# Reading a Charged Groove: Binder Design Against a MarR Family Regulator

The target is a MarR family transcriptional regulator from Methylobacterium; proteins of this family typically bind DNA and control transcription. The binder is a small helical protein. Everything said here about structure and binding is a model's estimate, plausible perhaps, but never measured at the bench.

Target sequence: MKPLSTASEPLAVHGGADEPSPALRLATFMPYRLNVLATVISEGLAQLYAERFLLDIPGWRVLATIGEFGEITAKSIGQHAHMNKVKVSRAVADLEARGWIERQQNPDDMRESFLTLTVEGQRNYREIVPLAHSYEARLRANLNEQEQQIFDLVIDKILASVSARETHEK

Starting binder sequence: MKIEELLEKFLDLLYDYGWSFPDAISYFFKEMKKAGVSYDEAEKALFQFLIFFFEIDSPVEAERFLEVIREVRKEIEKQ

Predicted starting complex, target first:
Amino acid sequence: MKPLSTASEPLAVHGGADEPSPALRLATFMPYRLNVLATVISEGLAQLYAERFLLDIPGWRVLATIGEFGEITAKSIGQHAHMNKVKVSRAVADLEARGWIERQQNPDDMRESFLTLTVEGQRNYREIVPLAHSYEARLRANLNEQEQQIFDLVIDKILASVSARETHEK
Amino acid sequence: MKIEELLEKFLDLLYDYGWSFPDAISYFFKEMKKAGVSYDEAEKALFQFLIFFFEIDSPVEAERFLEVIREVRKEIEKQ
């Protein structure tokens, strides 16, 4: 799905008489480009699982996060996947209602519970994982080995820079 | 507790406190009953809240949530 507005739009500026501020060009603005790329990639992957498993993108992210960590709280899912409280709560409630996840009491805090995959949830997760791997392989096939290494490196550097700033600004 | 506050508490129970969906629903029904709201009215209020707040546009997902709400209600009514 493409963004509704891909052309630059003049900013409403209170500029001085000399020169107006240059317009923000979304097509070359890195935060916007990354958002578009992530969205298009996520939508493309969802085409492989959405109808077959009746699962939307937030649902898959929650399922995959639980599958990776084994045991995790809803709050931790939101933190790790950068999903807001409402999206996580909806996805967890849905997966729980269809019997794909269950809760296990936290032995260190009886008022808190961990989410885990049920047998049925594990089965569905294992069916989607190969589709996800295949999709990633198709994306990476457009890159040579050097491009893949640089891409992974740049992603890690940007994430580390942004995450470290958030921690220090606490 | 006012219904808006109770609905916000419902979400907090799910997200911050890790309550199961059925347990949070049970809490909601009990608090609404204390406030003099019938189970019929409480069920409708919770369902409409979930449809709107979760932005549910899938009939299958909506029905799944409603089935859980009704199962919890049925268990409470047996008590």

The site poses a mixed chemical problem. Target residues Lys75, Lys85, Arg90, Arg98, Arg103 and Arg111 bring positive charge, Asp56, Asp94 and Glu96 bring negative charge, and Ala74, Val86, Val88, Ala93 and Ala97 offer small greasy patches between them. A binder must cover the patches while matching the charges. In each question below, the parent is the design that the candidate modifies.

## Helices 1, 2 and 4

Q: Binder residues Tyr15 (helix 1) and Glu61 (helix 4) change together: Tyr15→Lys/Glu61→Ala. How does the candidate fare?

A: It is computed to be unfavorable, so the parent stays. In the parent, Tyr15 lies against target Ala74, Lys75, Lys85 and Val88, while Glu61 pairs with target Arg90 despite sitting near Asp94. The model finds no reliable placement for the candidate. Lys15 would probably add positive charge beside two target lysines, though the pair cannot be separated.

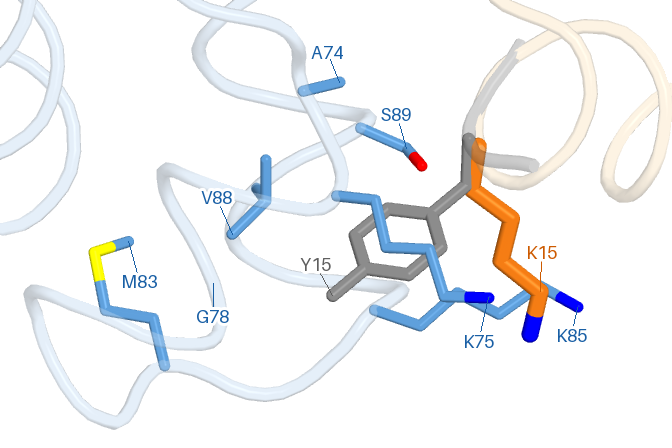
Tyr15→Lys laid onto the earlier design's pose, with the old side chain gray, the new one orange, and target residues including Ala74, Lys75, Lys85 and Val88 blue. These views use one predicted model apiece and draw its polar contacts as dashes; the text follows the consensus of the predictions, so the two can differ.

Q: What follows from Phe21→Leu/Arg64→Ala, in helices 2 and 4 of the binder?

A: This candidate is computed to be unfavorable, and neither replacement is kept. Phe21 covers target Ala93, and its backbone hydrogen-bonds to Glu96; Arg64 pairs with Asp94 and lies along Ala97 and Arg98. The new contacts cannot be read with confidence. Alanine has no charge to offer Asp94, a likely but unisolated part of the loss.

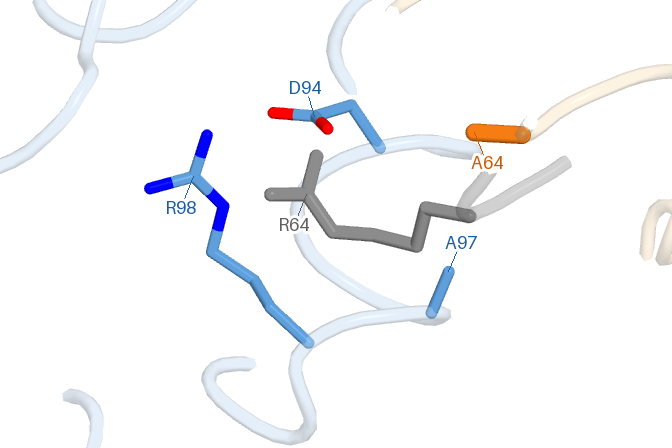
Arg64→Ala beside target residues Asp94, Ala97 and Arg98.

## The loops and helix 1

Q: Two binder loop residues are replaced, Gly18→Trp/Glu55→Gly. Is the result better or worse?

A: Worse: the pair is computed to be unfavorable, and the parent remains. Both residues work through their backbones, Gly18 hydrogen-bonding to target Arg103 and Ser113, and Glu55 to Arg90. No dependable pose emerges for the candidate. A bulky tryptophan may crowd a place that held only glycine, while glycine at 55 may loosen the other loop.

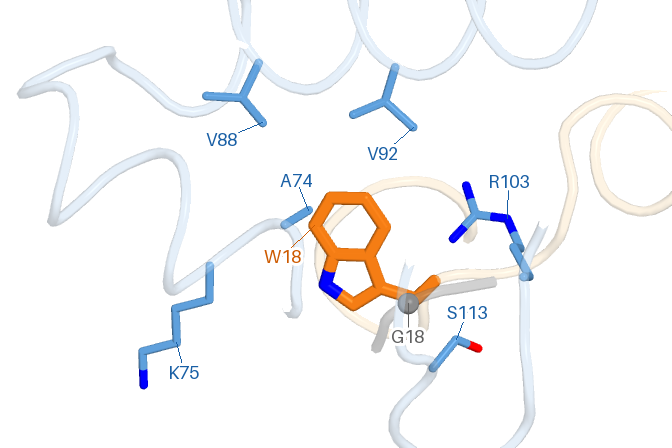
Gly18→Trp near target residues including Val88, Arg103 and Ser113.

Q: Helix 1 of the binder takes Leu14→Gln/Tyr15→Trp. What happens?

A: The candidate is computed to be favorable, and both replacements carry forward. Trp15 covers the same target residues as Tyr15 did: Ala74, Lys75, Lys85 and Val88. Position 14 is marginal, with Leu14 grazing Ala74 and Ser89 and Gln14 grazing Arg103. The gain comes even though binder Asp16 loses its salt bridge with Lys85. Tryptophan's larger aromatic surface is a plausible reason, but the pair shares the credit.

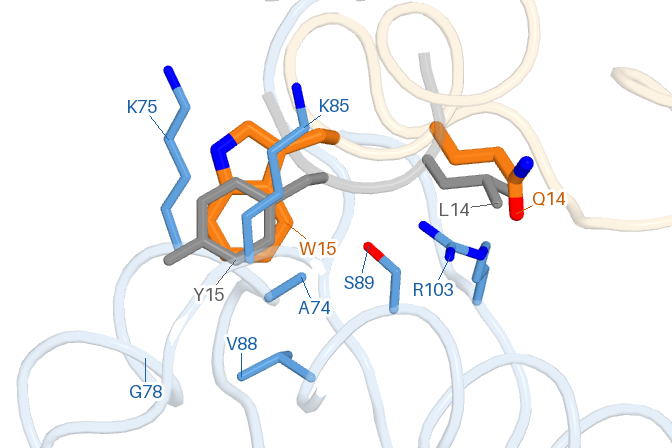
Tyr15→Trp and Leu14→Gln beside target residues including Ala74, Lys75, Lys85, Val88 and Arg103.

## Helix 4 and its partner in helix 1

Q: In helix 4 of the binder, what does Val60→Pro/Val68→Tyr do?

A: It is computed to be unfavorable, leaving the parent in place. Val60 makes only slight contact with target Leu54, and Val68 rests on Ala97. The model gives no trustworthy contacts for the new residues. Proline tends to disturb helices, which may matter more here than the lost valine contact, but Tyr68 could also contribute.

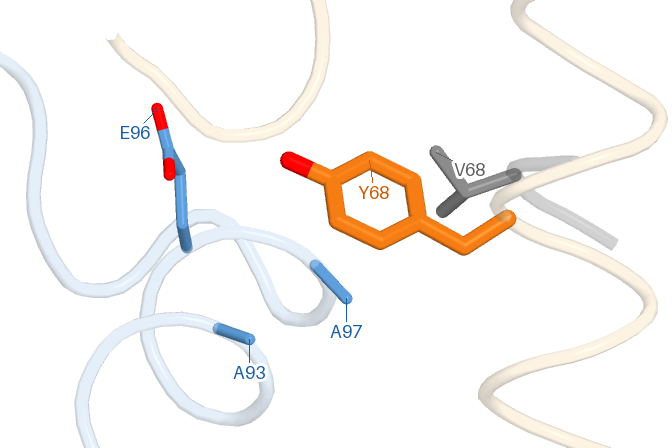
Val68→Tyr beside target residues Ala93, Glu96 and Ala97.

Q: Can helix 1 return to tyrosine while helix 4 gains an aromatic ring, as Trp15→Tyr/Glu61→Phe?

A: The combination is computed to be unfavorable, so Trp15 and Glu61 stay. Tyr15 touches the same target residues as Trp15. Phe61 lies against Asp56 and Arg90, and binder Arg64 gains contact with Asp94, but the Glu61 salt bridge with Arg90 is gone. Losing both that charge pair and tryptophan's extra surface could explain the result; their shares are unknown.

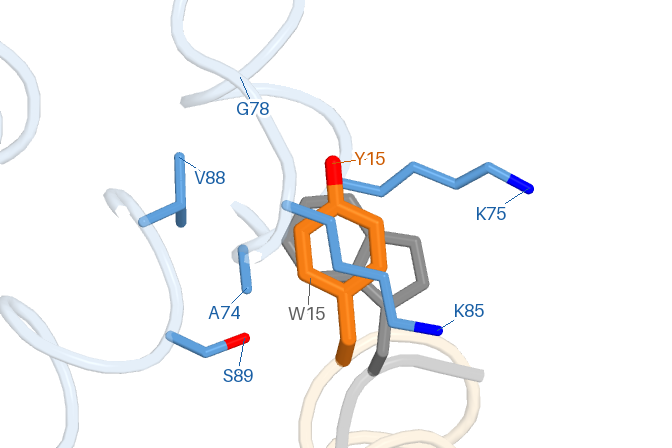
Trp15→Tyr against target residues including Ala74, Lys75, Lys85 and Val88.

## Helix 3 and the loop after it

Q: Phe54 in helix 3 and Arg64 in helix 4 of the binder become Phe54→Asp/Arg64→Val. What is the effect?

A: The effect is computed to be strongly unfavorable, and the parent is unchanged. Phe54 covers target Ser89 and Arg90 and hydrogen-bonds to Arg90 through its backbone, while Arg64 pairs with Asp94. Neither new residue is placed reliably. One replacement removes a greasy ring and the other a positive charge, so both probably hurt.

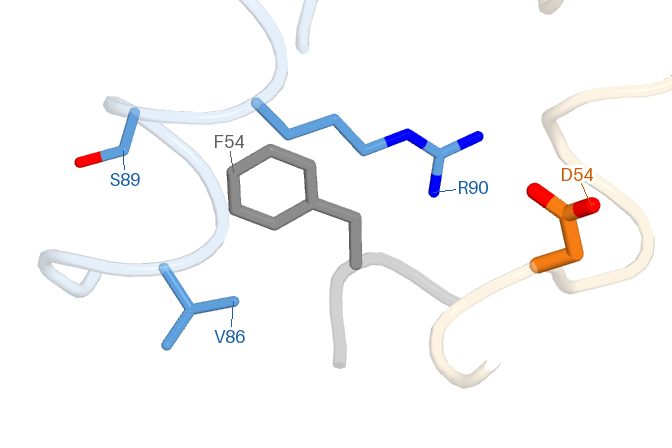
Phe54→Asp laid onto the earlier design's pose, near target residues Val86, Ser89 and Arg90.

Q: What about Leu11→Asn/Glu55→Asp, in helix 1 and the loop after helix 3?

A: This candidate is computed to be unfavorable and is not carried forward. Leu11 has no lasting contact with the target, and Glu55 offers Arg90 a backbone hydrogen bond. The modelled pose is too uncertain to show what replaces them. Asp55 keeps the charge, so charge alone does not explain the loss; polar Asn11 may instead unsettle the binder's own packing.

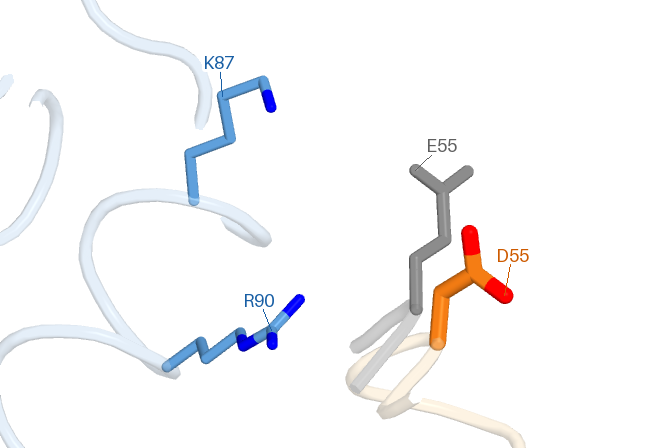
Glu55→Asp near target residues Lys87 and Arg90.

Q: A single replacement now enlarges the ring in helix 3 of the binder: Phe54→Trp. Does it help?

A: Yes, it is computed to be favorable, and Trp54 joins the parent. The contacts with target Ser89 and Arg90 persist, as does the backbone hydrogen bond to Arg90, and Ala93 is now covered too. Because nothing else changes, the gain belongs to this position, probably through the larger aromatic surface.

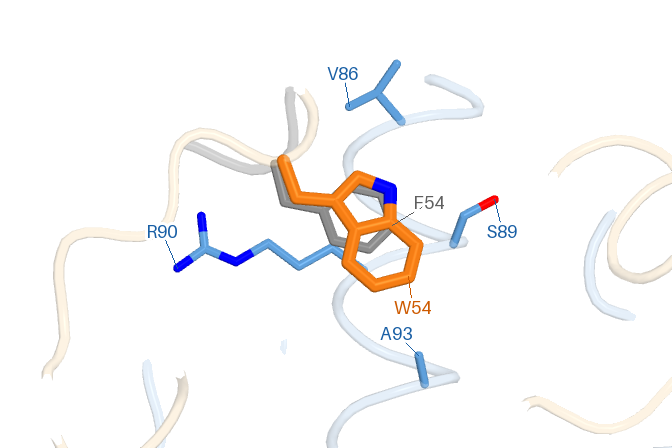
Phe54→Trp beside target residues Val86, Ser89, Arg90 and Ala93.

## Helix 1 and the loop that follows

Q: Asp12 in helix 1 and Trp19 in the next loop of the binder become Asp12→Asn/Trp19→Tyr. Which way does this go?

A: The pair is computed to be favorable, and both replacements are kept. Yet Asp12 gives up its salt bridge with target Lys85, leaving Asn12 only grazing it. Tyr19 preserves the backbone hydrogen bond to Arg103, while neighboring Gly18 loses its own to that residue. The listed contacts do not explain the improvement.

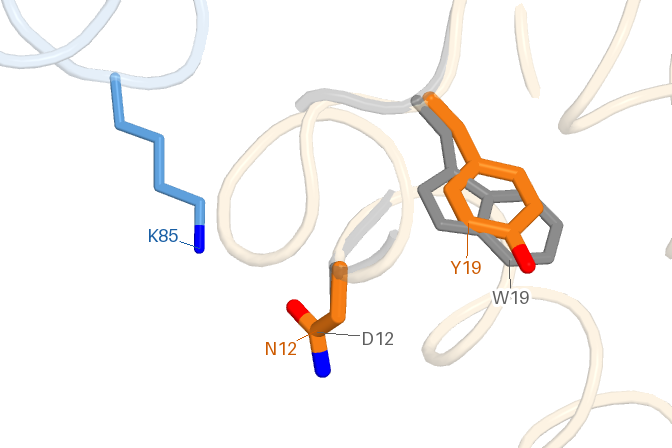
Trp19→Tyr and Asp12→Asn, with target residue Lys85 drawn.

Q: Close by, the binder takes Asp16→Lys/Gly18→Asn. How does it compare with the parent?

A: It is computed to be strongly unfavorable, so Asp16 and Gly18 remain. Asp16 now pairs with target Lys75, and the backbone of Gly18 hydrogen-bonds to Ser113. The candidate has no well-defined pose. Lys16 would likely repel Lys75 where aspartate attracted it, although Asn18 may add to the damage.

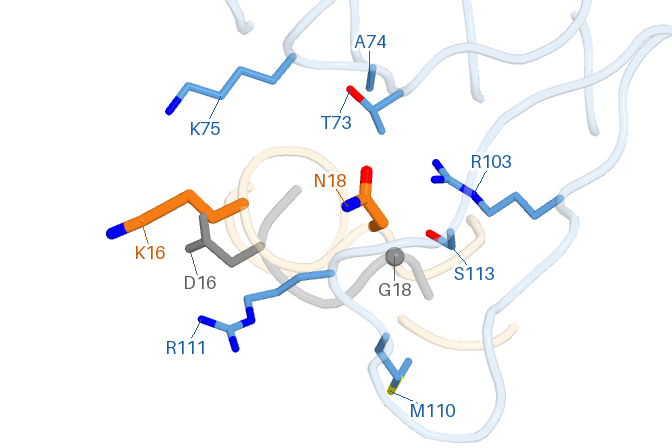
Gly18→Asn and Asp16→Lys near target residues including Lys75, Arg103, Arg111 and Ser113.

## Helix 2 with helices 3 and 4

Q: Pro22→Lys/Glu67→Asn changes helices 2 and 4 of the binder. Does it matter?

A: It does: the candidate is computed to be favorable, and both replacements carry forward. Neither position has a steady target contact before or after, so the interface offers no explanation. An effect on the binder's own folding is possible, since proline suits helices poorly, but that remains a guess.

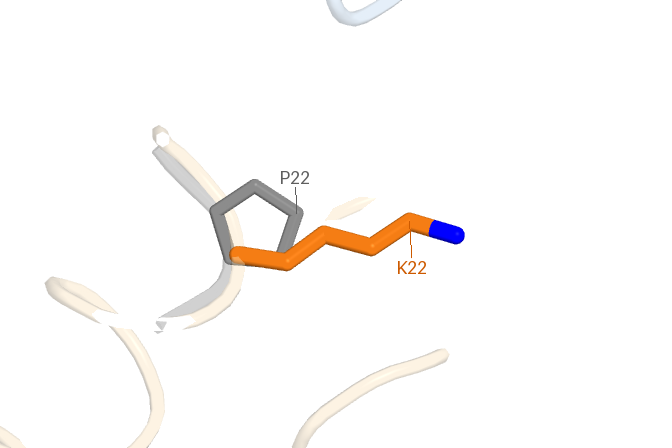
Pro22→Lys, with no target residue close enough to be drawn.

Q: What if two phenylalanines in the binder, in helices 2 and 3, are replaced as Phe21→Leu/Phe53→Lys?

A: The change is computed to be neutral, and the parent stays. Leu21 still covers target Ala93 and Glu96, reaches Ala97, and keeps the backbone hydrogen bond to Glu96. Phe53 lies on Val86, which Lys53 merely grazes. Leucine is greasy enough to hold its patch, which may offset the weaker contact at 53.

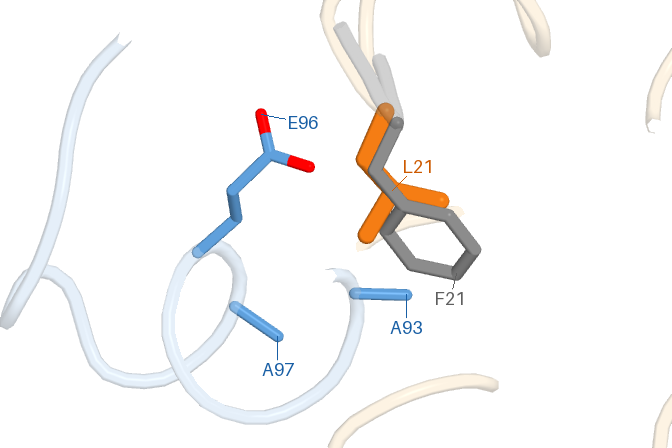
Phe21→Leu beside target residues Ala93, Glu96 and Ala97.

## Aromatic positions 15 and 54

Q: Helix 1 of the binder reverts at two places, Asn12→Asp/Trp15→Tyr. What is the outcome?

A: This reversal is computed to be strongly unfavorable, and Asn12 and Trp15 stay. Asp12 regains its salt bridge with target Lys85, and Tyr15 touches the same residues as Trp15. The contacts therefore look sound and do not account for the size of the loss. Tyrosine's smaller surface may contribute.

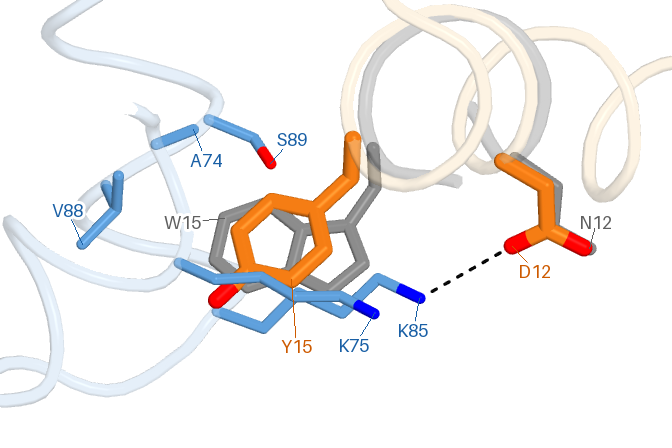
Trp15→Tyr and Asn12→Asp near target residues including Ala74, Lys75, Lys85 and Val88.

Q: How does the binder respond to Trp54→Gln/Glu61→Lys, in helices 3 and 4?

A: The candidate is computed to be strongly unfavorable and is set aside. Trp54 covers target Ser89, Arg90 and Ala93, while Glu61 pairs with Arg90. The model cannot place the new side chains convincingly. Glutamine lacks the aromatic ring, and Lys61 would probably repel Arg90; the two effects remain entangled.

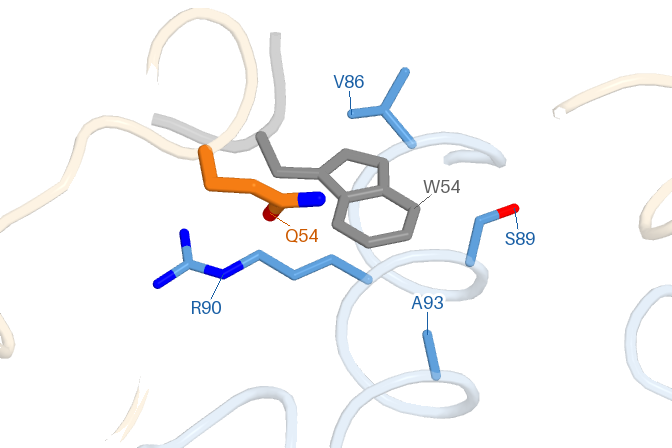
Trp54→Gln laid onto the earlier design's pose, beside target residues Val86, Ser89, Arg90 and Ala93.

Q: And if the ring is merely made smaller, with Trp54→Phe alone?

A: That too is computed to be unfavorable, though less severely, and Trp54 remains. Phe54 keeps contact with target Ser89, Arg90 and Ala93, along with the backbone hydrogen bond to Arg90. With the same partners on both sides, the likeliest difference is the amount of aromatic surface.

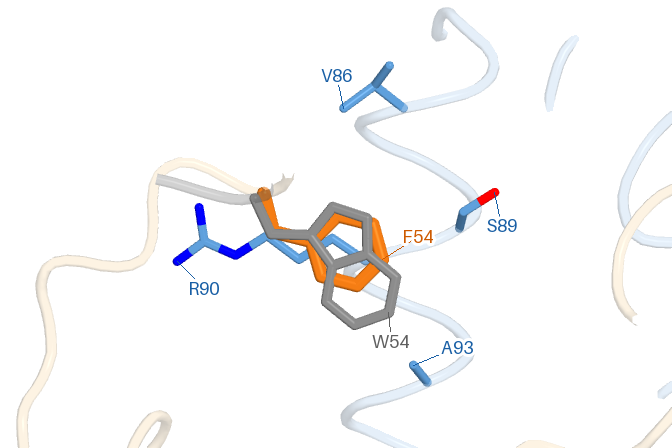
Trp54→Phe against target residues Val86, Ser89, Arg90 and Ala93.

## The loop after helix 3, and helix 4

Q: Ile56→Glu/Val68→Asn puts polar groups into a loop and helix 4 of the binder. What results?

A: The pair is computed to be strongly unfavorable, so the parent holds. Ile56 only brushes target Arg90, and Val68 lies on Ala97. No clear pose is predicted for the candidate. Polar Asn68 suits a greasy alanine poorly, and Glu56 could face repulsion from nearby Asp56 of the target, but neither effect is isolated.

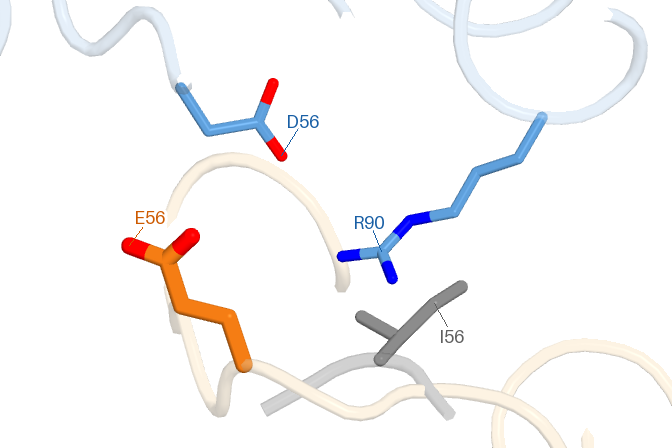
Ile56→Glu laid onto the earlier design's pose, near target residues Asp56 and Arg90.

Q: Finally, helix 4 of the binder receives two aromatic rings, Glu61→Trp/Val68→Phe. Does the balance shift?

A: Hardly: the candidate is computed to be neutral, and the parent is retained. Trp61 lies against target Asp56, Arg90 and Asp94 but forfeits the salt bridge with Arg90. Phe68 still covers Ala97. Elsewhere, Phe21 reaches Ala97 and Trp54 hydrogen-bonds to Ser89, while Arg64 loses contact with Ala97 and Arg98. Added ring surface may roughly offset the lost charge pair.

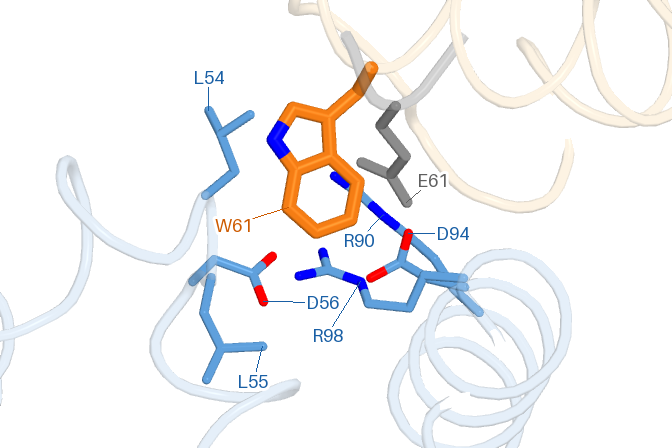
Glu61→Trp near target residues including Asp56, Arg90, Asp94 and Arg98.

The overall best is thus the parent that carries Asp12→Asn, Leu14→Gln, Tyr15→Trp, Trp19→Tyr, Pro22→Lys, Phe54→Trp and Glu67→Asn. It is computed to be far more favorable than the starting design.

Final binder sequence: MKIEELLEKFLNLQWDYGYSFKDAISYFFKEMKKAGVSYDEAEKALFQFLIFFWEIDSPVEAERFLNVIREVRKEIEKQ

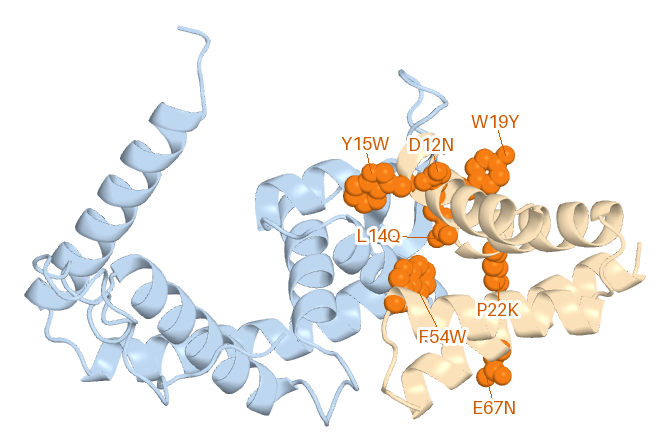
The whole final complex, target pale blue and binder pale orange, with the side chains that differ from the start shown as orange spheres.

## What this target wants from a binder

The predictions favor a large aromatic residue at binder position 54, over target Ser89, Arg90 and Ala93. This is the clearest lesson, because tryptophan and phenylalanine are compared there directly. Tryptophan also looks best at position 15, against Ala74, Lys75, Lys85 and Val88, though every test there included a second replacement.

Charge should complement the target. The predictions favor Asp16 facing Lys75, Glu61 facing Arg90 and Arg64 facing Asp94. Lysine at 16 or 61 is best avoided, as is an uncharged residue at 64, with the caution that these too were tested in pairs. Glu61 is not strictly essential, since tryptophan there, alongside Phe68, comes out even. Nor is every salt bridge worth keeping: losing the one at Asp12 accompanies a gain.

At position 68, facing Ala97, a greasy side chain such as valine or phenylalanine seems suitable; asparagine and tyrosine appear only in losing pairs. Position 21 accepts phenylalanine and perhaps leucine over Ala93 and Glu96. In the loops, Gly18 and Glu55 supply backbone hydrogen bonds and are safest left alone. Lastly, Pro22→Lys/Glu67→Asn is a reminder that replacements away from the target can change a prediction for reasons the interface does not show.